This site on methylated-DNA--protein-cysteine methyltransferase, a bacterial DNA repair protein, poses a problem of mixed chemistry. Nonpolar patches on its helices and a neighboring loop lie among acidic and basic side chains, so a binder has to cover greasy surface while accommodating charges of both signs.

Target sequence: MTLFYKEMESPVGKLKLVASEKALVAVLWEQERPDRVRLDTPKLDQHHPILLKAERQLREYFAGERTQFELPLEPRGNEFQKKVWRALREIPFGKTRSYLDLAKAIGSPKASRAVGAANGKNPLSIVIPCHRVVGTDGALTGFAILLALEARAGGPVKG

Starting binder, a 63-residue helical miniprotein: SKEKQIKKLEQQIRVLRKRIKELFKKLDKSKNKKERKELKKEIIKLIELIIDIFTQIREILRQ

Folding the sequences together gives this model.
Amino acid sequence: MTLFYKEMESPVGKLKLVASEKALVAVLWEQERPDRVRLDTPKLDQHHPILLKAERQLREYFAGERTQFELPLEPRGNEFQKKVWRALREIPFGKTRSYLDLAKAIGSPKASRAVGAANGKNPLSIVIPCHRVVGTDGALTGFAILLALEARAGGPVKG
Amino acid sequence: SKEKQIKKLEQQIRVLRKRIKELFKKLDKSKNKKERKELKKEIIKLIELIIDIFTQIREILRQ
Repeated sequence: MTLFYKEMESPVGKLKLVASEKALVAVLWEQERPDRVRLDTPKLDQHHPILLKAERQLREYFAGERTQFELPLEPRGNEFQKKVWRALREIPFGKTRSYLDLAKAIGSPKASRAVGAANGKNPLSIVIPCHRVVGTDGALTGFAILLALEARAGGPVKG
Repeated sequence: SKEKQIKKLEQQIRVLRKRIKELFKKLDKSKNKKERKELKKEIIKLIELIIDIFTQIREILRQ
């Protein structure tokens, strides 16, 4: 599968945005843990339409002007991981949930530990909001900045 | 120039992120309740600085 990337500056560091021909596949931190997200080596494409759209929406998010993303997403993972990631997308801007809340939401209330593992493997940081889950200890500085930004913007506008 | 102003501000954010990372390492190792409270307070102050600097960058980009 041919993958394309571009980078963007942000309050949480330089982000690497990765897309296929049709969808956003990853949003990666500047300093990723080894093997957290495994991808074929992408080619630089500063003008890829999906990457430009993702960059614009992330810029709007960091400015407090966007609370939801409208992007075609293709996170790669097993069916349980995808179920967890879909549930993460339901957590509103400025709100948080526990691993137990997510486990209940996917119909597997005894799976809190497995939910935590799936949350840590989220390939689409920020866009799929793993930072909104209480008890995460992954990229602490980045998550802390994202949560503070969301709290300062006053939460999502109902609409 | 706008580009030079933005690069300077982005470098300030990078320095602050590194300092916050160092404070989180200290917090992770700390067992003293008083020290932990002070570390959390310092981290919050630095995050607020980052957000303020990013607001400045956004205002420059709007010009």

Every structure and every effect on binding here comes from a computer model's assessment of the interface, and none is measured. Each mutant carries swaps in the binder and is compared with the reference, the best design up to that point.

## Mutant 1

What does p.Glu48Lys, a charge reversal in the binder's second helix, do?

Result: The modelled interface deteriorates sharply. Glu48 only grazes target Arg152, and with lysine no reliable binding arrangement emerges. Repulsion from that arginine is plausible, though so slight a contact hardly explains the size of the loss.

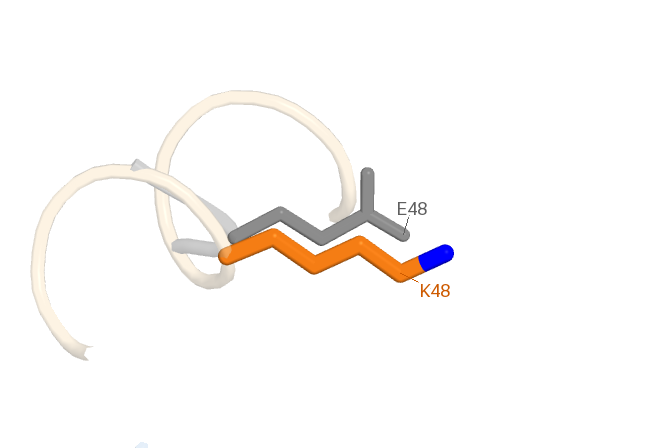
The p.Glu48Lys swap, old side chain gray and new orange; target residues, blue in these close-ups, are too distant to appear here. Only one of the repeated predictions is pictured each time, with dashes for its possible hydrogen bonds; the discussion ignores those that don't recur across predictions.

## Mutant 2

How does p.Arg17Ile, in the first helix, fare?

Result: It is strongly disfavored by the calculation. Arg17 lies against target Val12 and Ile145 and forms a salt bridge with target Glu30, whereas the mutant cannot be placed with confidence. Isoleucine is nonpolar but lacks arginine's reach and charged tip, which may both matter.

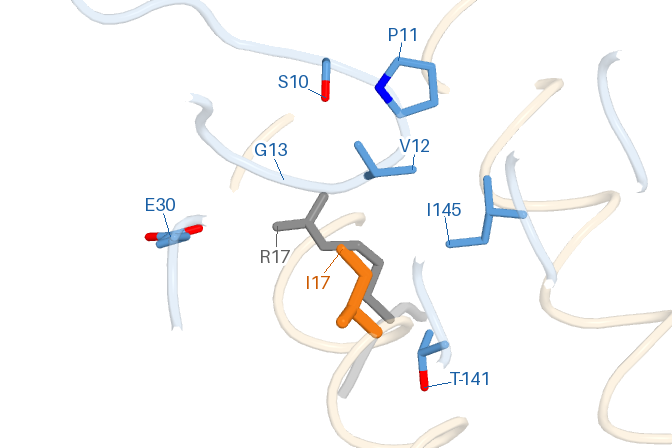
The p.Arg17Ile swap with target Val12, Glu30 and Ile145.

## Mutant 3

What follows from trimming a first-helix side chain with p.Ile20Val?

Result: The modelled interface holds steady, and the reference stays. Valine rests on target Thr141 as isoleucine does, so the extra carbon appears dispensable.

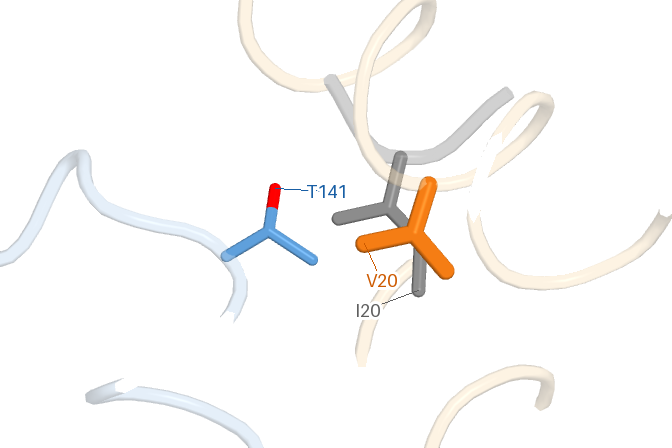
The p.Ile20Val swap beside target Thr141.

## Mutant 4

Does p.Arg14Lys, which keeps a positive charge in the first helix, make a difference?

Result: The calculation has no real preference. Neither side chain keeps a lasting hold on the target, and a lost contact between binder Ile51 and target Ala148 has no evident cost.

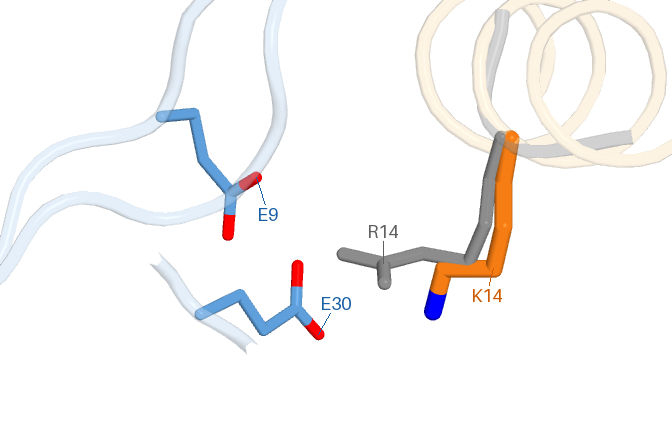
The p.Arg14Lys swap near target Glu9 and Glu30.

## Mutant 5

What if p.Arg14Asn removes that charge?

Result: By the model, binding is about as likely as before. Asparagine also finds no stable partner, suggesting that this position contributes little in the present reference.

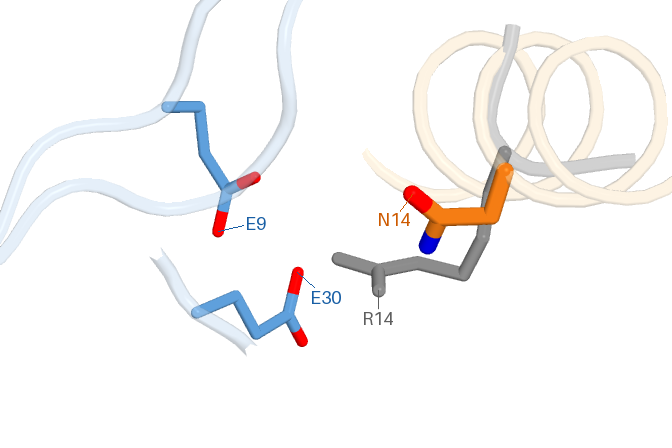
The p.Arg14Asn swap near target Glu9 and Glu30.

## Mutant 6

How does p.Phe24Leu, further along the first helix, compare?

Result: It matches the reference in silico and is not kept. Phe24 covers target Thr141 and Ala144, while leucine covers target Ala139 and Thr141; binder Ile51 also loses target Ala148. Nonpolar bulk seems sufficient here without a ring.

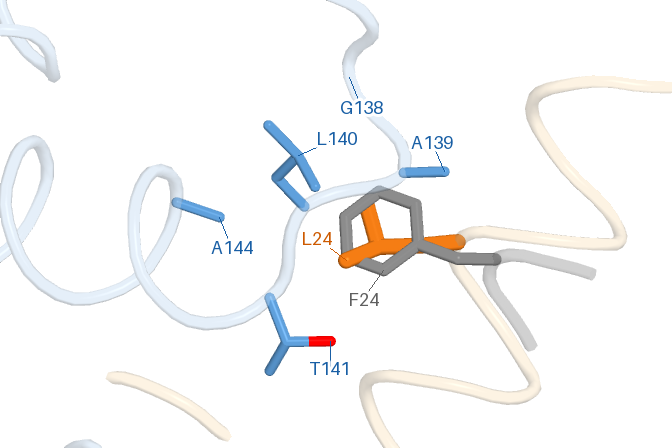
The p.Phe24Leu swap with target Ala139, Thr141 and Ala144.

## Mutant 7

What happens with p.Arg17Leu?

Result: This mutant is far less likely to bind, by the model. Arginine's packing on target Val12 and Ile145 and its pairing with target Glu30 give way to an uncertain placement. Moving the branch point evidently does not make a short hydrocarbon an adequate substitute.

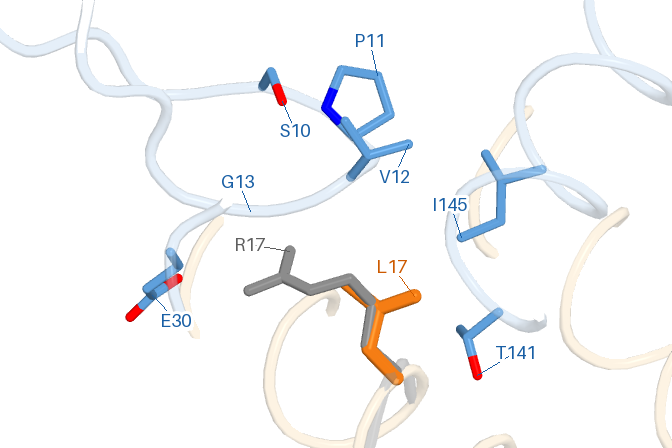
The p.Arg17Leu swap, overlaid on the reference's pose, with target Val12, Glu30 and Ile145.

## Mutant 8

How do the conservative swaps p.Arg17Lys/p.Phe54Tyr, one in each helix, fare together?

Result: The pair underperforms badly in silico. In the reference, Arg17 spans target Val12, Ile145 and Glu30, and Phe54 sits on target Pro11 and Phe62; the mutant has no dependable pose. Lysine lacks arginine's flat guanidinium group and tyrosine adds a hydroxyl, but this mutant cannot separate their effects.

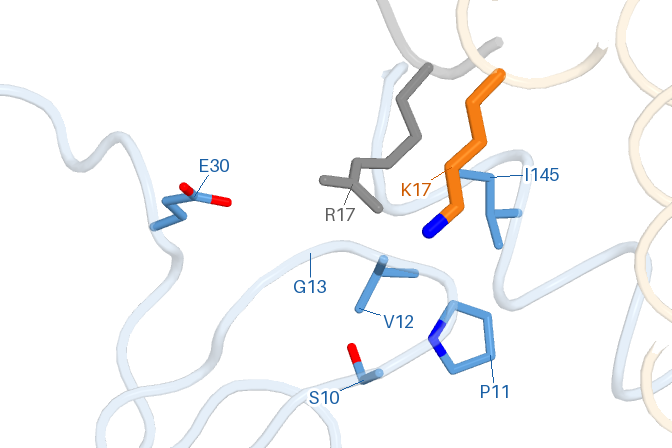
The p.Arg17Lys swap with target Val12, Glu30 and Ile145.

## Mutant 9

What does a small amide do in p.Ile20Asn?

Result: The modelled interface deteriorates. Asparagine only brushes target Thr141, where isoleucine packs, and binder Arg17 loses target Ile145. Binder Glu10 also ceases to crowd the like-charged target Glu9, yet that does not compensate. A polar group probably covers this spot poorly.

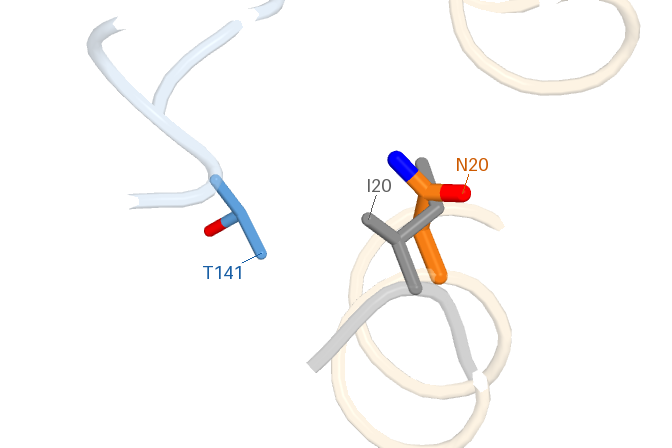
The p.Ile20Asn swap beside target Thr141.

## Mutant 10

What is the effect of p.Glu10Phe, early in the first helix?

Result: The modelled interface improves greatly, and this mutant becomes the reference. Glu10 presses against target Glu9, acid against acid, whereas phenylalanine lies across target Glu9 and Ser10. Relief of repulsion and added packing probably both contribute.

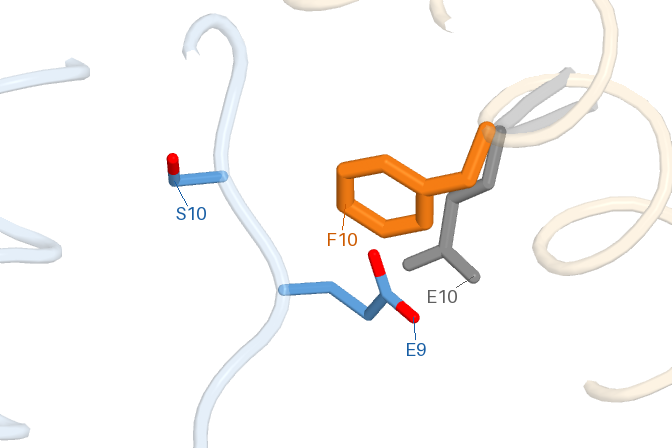
The p.Glu10Phe swap against target Glu9 and Ser10.

## Mutant 11

How does the new reference respond to p.Arg14Lys/p.Arg17Glu?

Result: The calculation disfavors the pair heavily. Both arginines now form salt bridges with target Glu30, and Arg17 still lies on target Val12 and Ile145; the mutant settles into no trustworthy arrangement. An acid facing target Glu30 is the likelier culprit, since Lys14 was tolerated earlier, although Arg14 had no partner then.

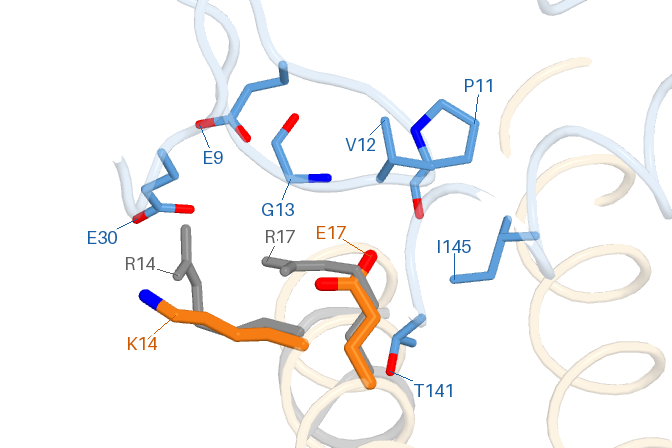
The p.Arg14Lys/p.Arg17Glu swaps with target Glu9, Val12, Glu30 and Ile145.

## Mutant 12

What does p.Phe54Tyr do on its own?

Result: It outperforms the reference in silico and replaces it. Tyrosine keeps phenylalanine's packing on target Pro11 and Phe62, so the contacts do not explain the gain. The outcome does point to Lys17 as the probable liability in mutant 8.

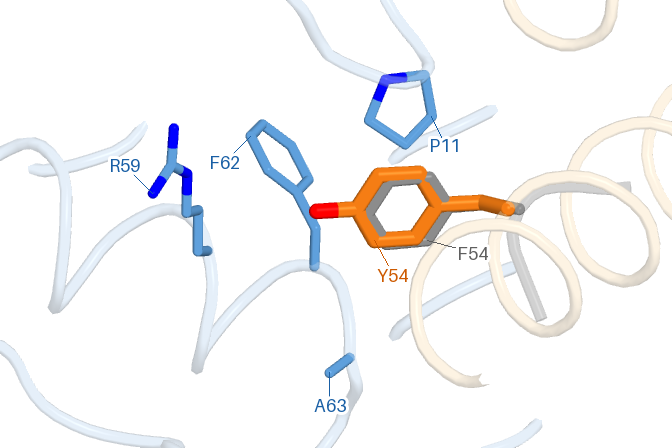
The p.Phe54Tyr swap with target Pro11 and Phe62.

## Mutant 13

How does p.Ile51Leu/p.Arg58Glu, in the second helix, compare?

Result: The pair is favored by the calculation, and both swaps carry forward. Leucine, like isoleucine, nestles against target Ala148, Leu149 and Arg152. Position 58 stays on target Ala63 but changes salt-bridge partner from target Glu65 to target Arg59. Better shape or better charge pairing could be responsible; neither swap is tested alone.

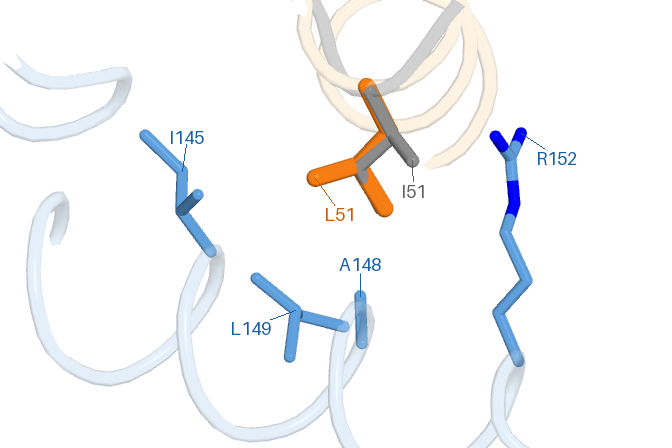
The p.Ile51Leu swap with target Ala148, Leu149 and Arg152.

## Mutant 14

What comes of reversing a first-helix charge with p.Lys21Asp?

Result: The modelled interface is essentially level, so Lys21 stays. Its hydrogen bond to target Gln31 is exchanged for one from aspartate to target Thr141. Binder Arg17 gains target Thr141 and regains a salt bridge to target Glu30 that the current reference lacks, while binder Arg14 loses its bridge to target Glu9. These shifts may cancel.

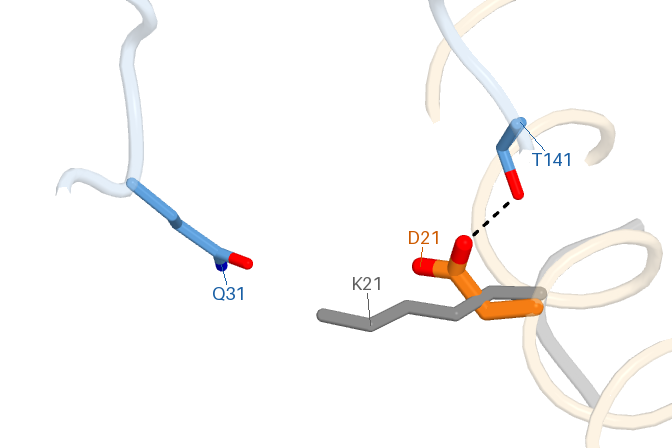
The p.Lys21Asp swap with target Gln31 and Thr141.

## Mutant 15

What does p.Ile47Lys do in the second helix?

Result: Binding becomes much less likely, by the model. Ile47 covers target Ala144 and Ile145, and the lysine version yields no convincing complex. Burying a charge against this nonpolar patch is presumably costly.

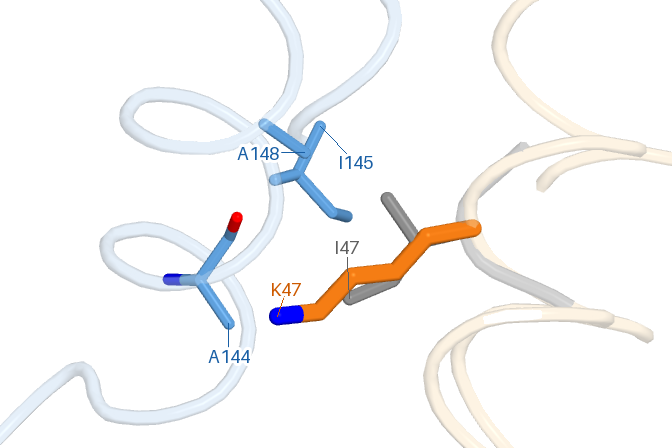
The p.Ile47Lys swap, overlaid on the reference's pose, with target Ala144, Ile145 and Ala148.

## Mutant 16

How does a longer amide fare in p.Ile20Gln?

Result: It underperforms in silico. Glutamine keeps target Thr141 and also reaches target Ile145, and binder Arg17 gains a hydrogen bond to the backbone of target Val12. The added contacts do not account for the decline; shielding a polar amide from water might.

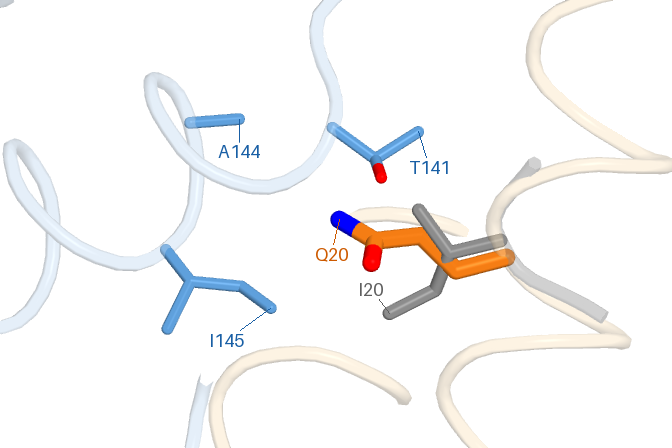
The p.Ile20Gln swap with target Thr141, Ala144 and Ile145.

## Mutant 17

What is the combined effect of p.Arg14Lys/p.Glu48Met?

Result: The calculation rates it on a par with the reference, which stands. Arg14 bridges to target Glu9 and Glu30, but lysine holds neither. Glu48 now has a salt bridge and a backbone hydrogen bond with target Arg152, whereas methionine merely skims target Ala148 and Arg152. These polar links appear expendable, perhaps because exposed ion pairs compete with water.

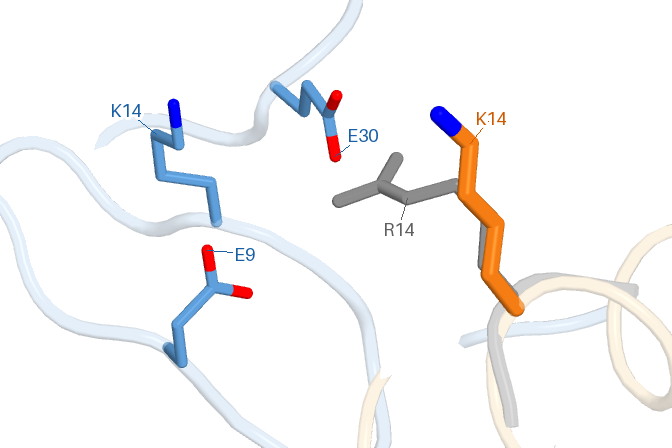
The binder's p.Arg14Lys swap with the target's Glu9, Lys14 and Glu30.

## Mutant 18

What happens when p.Ile20Tyr introduces a ring?

Result: The calculation disfavors it. Tyrosine extends isoleucine's packing on target Thr141 to target Ile145 and hydrogen-bonds to the Thr141 backbone, while binder Arg17 bonds to the backbone of target Val12. More contact again brings no benefit. With valine tolerated and both amides disfavored, the position seems to suit compact, nonpolar side chains.

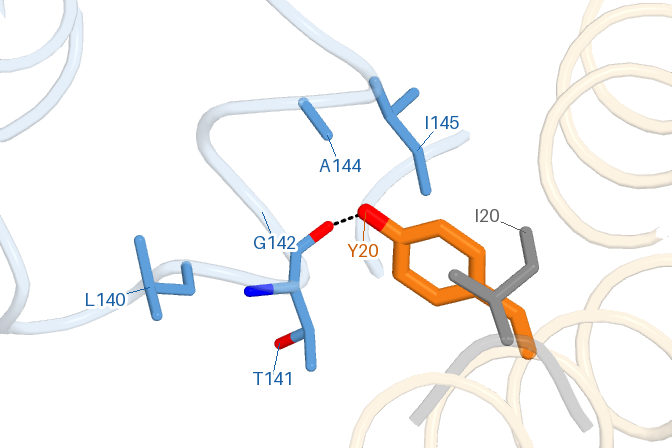
The p.Ile20Tyr swap with target Thr141, Ala144 and Ile145.

## The overall best design

The best design is mutant 13, carrying p.Glu10Phe/p.Ile51Leu/p.Phe54Tyr/p.Arg58Glu. It far outperforms the starting binder in silico, and its interface is predicted with confidence.

Final sequence: SKEKQIKKLFQQIRVLRKRIKELFKKLDKSKNKKERKELKKEIIKLIELILDIYTQIEEILRQ

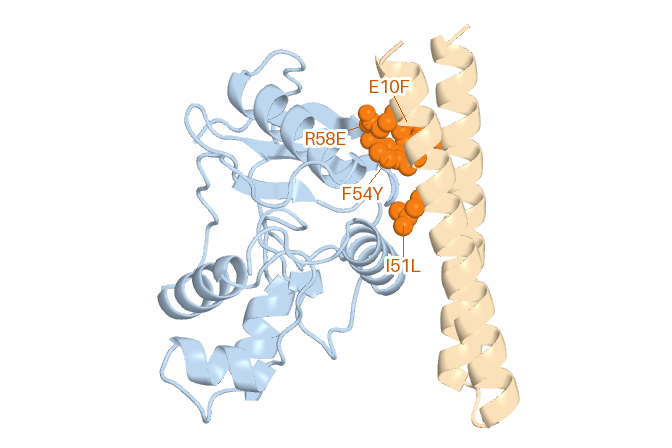
The final complex, target pale blue and binder pale orange, with side chains that differ from the start as orange spheres.

## What this target wants

The predictions favor a nonpolar center, with binder Ile47 on target Ala144 and Ile145, and Leu51 on target Ala148 and Leu149. Binder Tyr54 is preferred to phenylalanine against target Pro11 and Phe62. Around target Thr141, the binder does best with isoleucine or valine at position 20 and accepts phenylalanine or leucine at 24.

Every mutant that replaces binder Arg17 is strongly disfavored. In the final model it lies along target Val12, Gly13 and Ile145 without the Glu30 salt bridge, so its shape may matter as much as its charge. Facing target Glu9, phenylalanine at binder position 10 is much preferred to glutamate. Binder Glu58 pairs with target Arg59, though its benefit is seen only together with Leu51, while positions 14 and 21 tolerate the swaps tried.

The calculations argue against lysine at binder position 47, amides or tyrosine at 20, and like charges facing each other, as with Glu10 near target Glu9 or Lys48 near target Arg152. Extra contacts alone do not make a better predicted binder.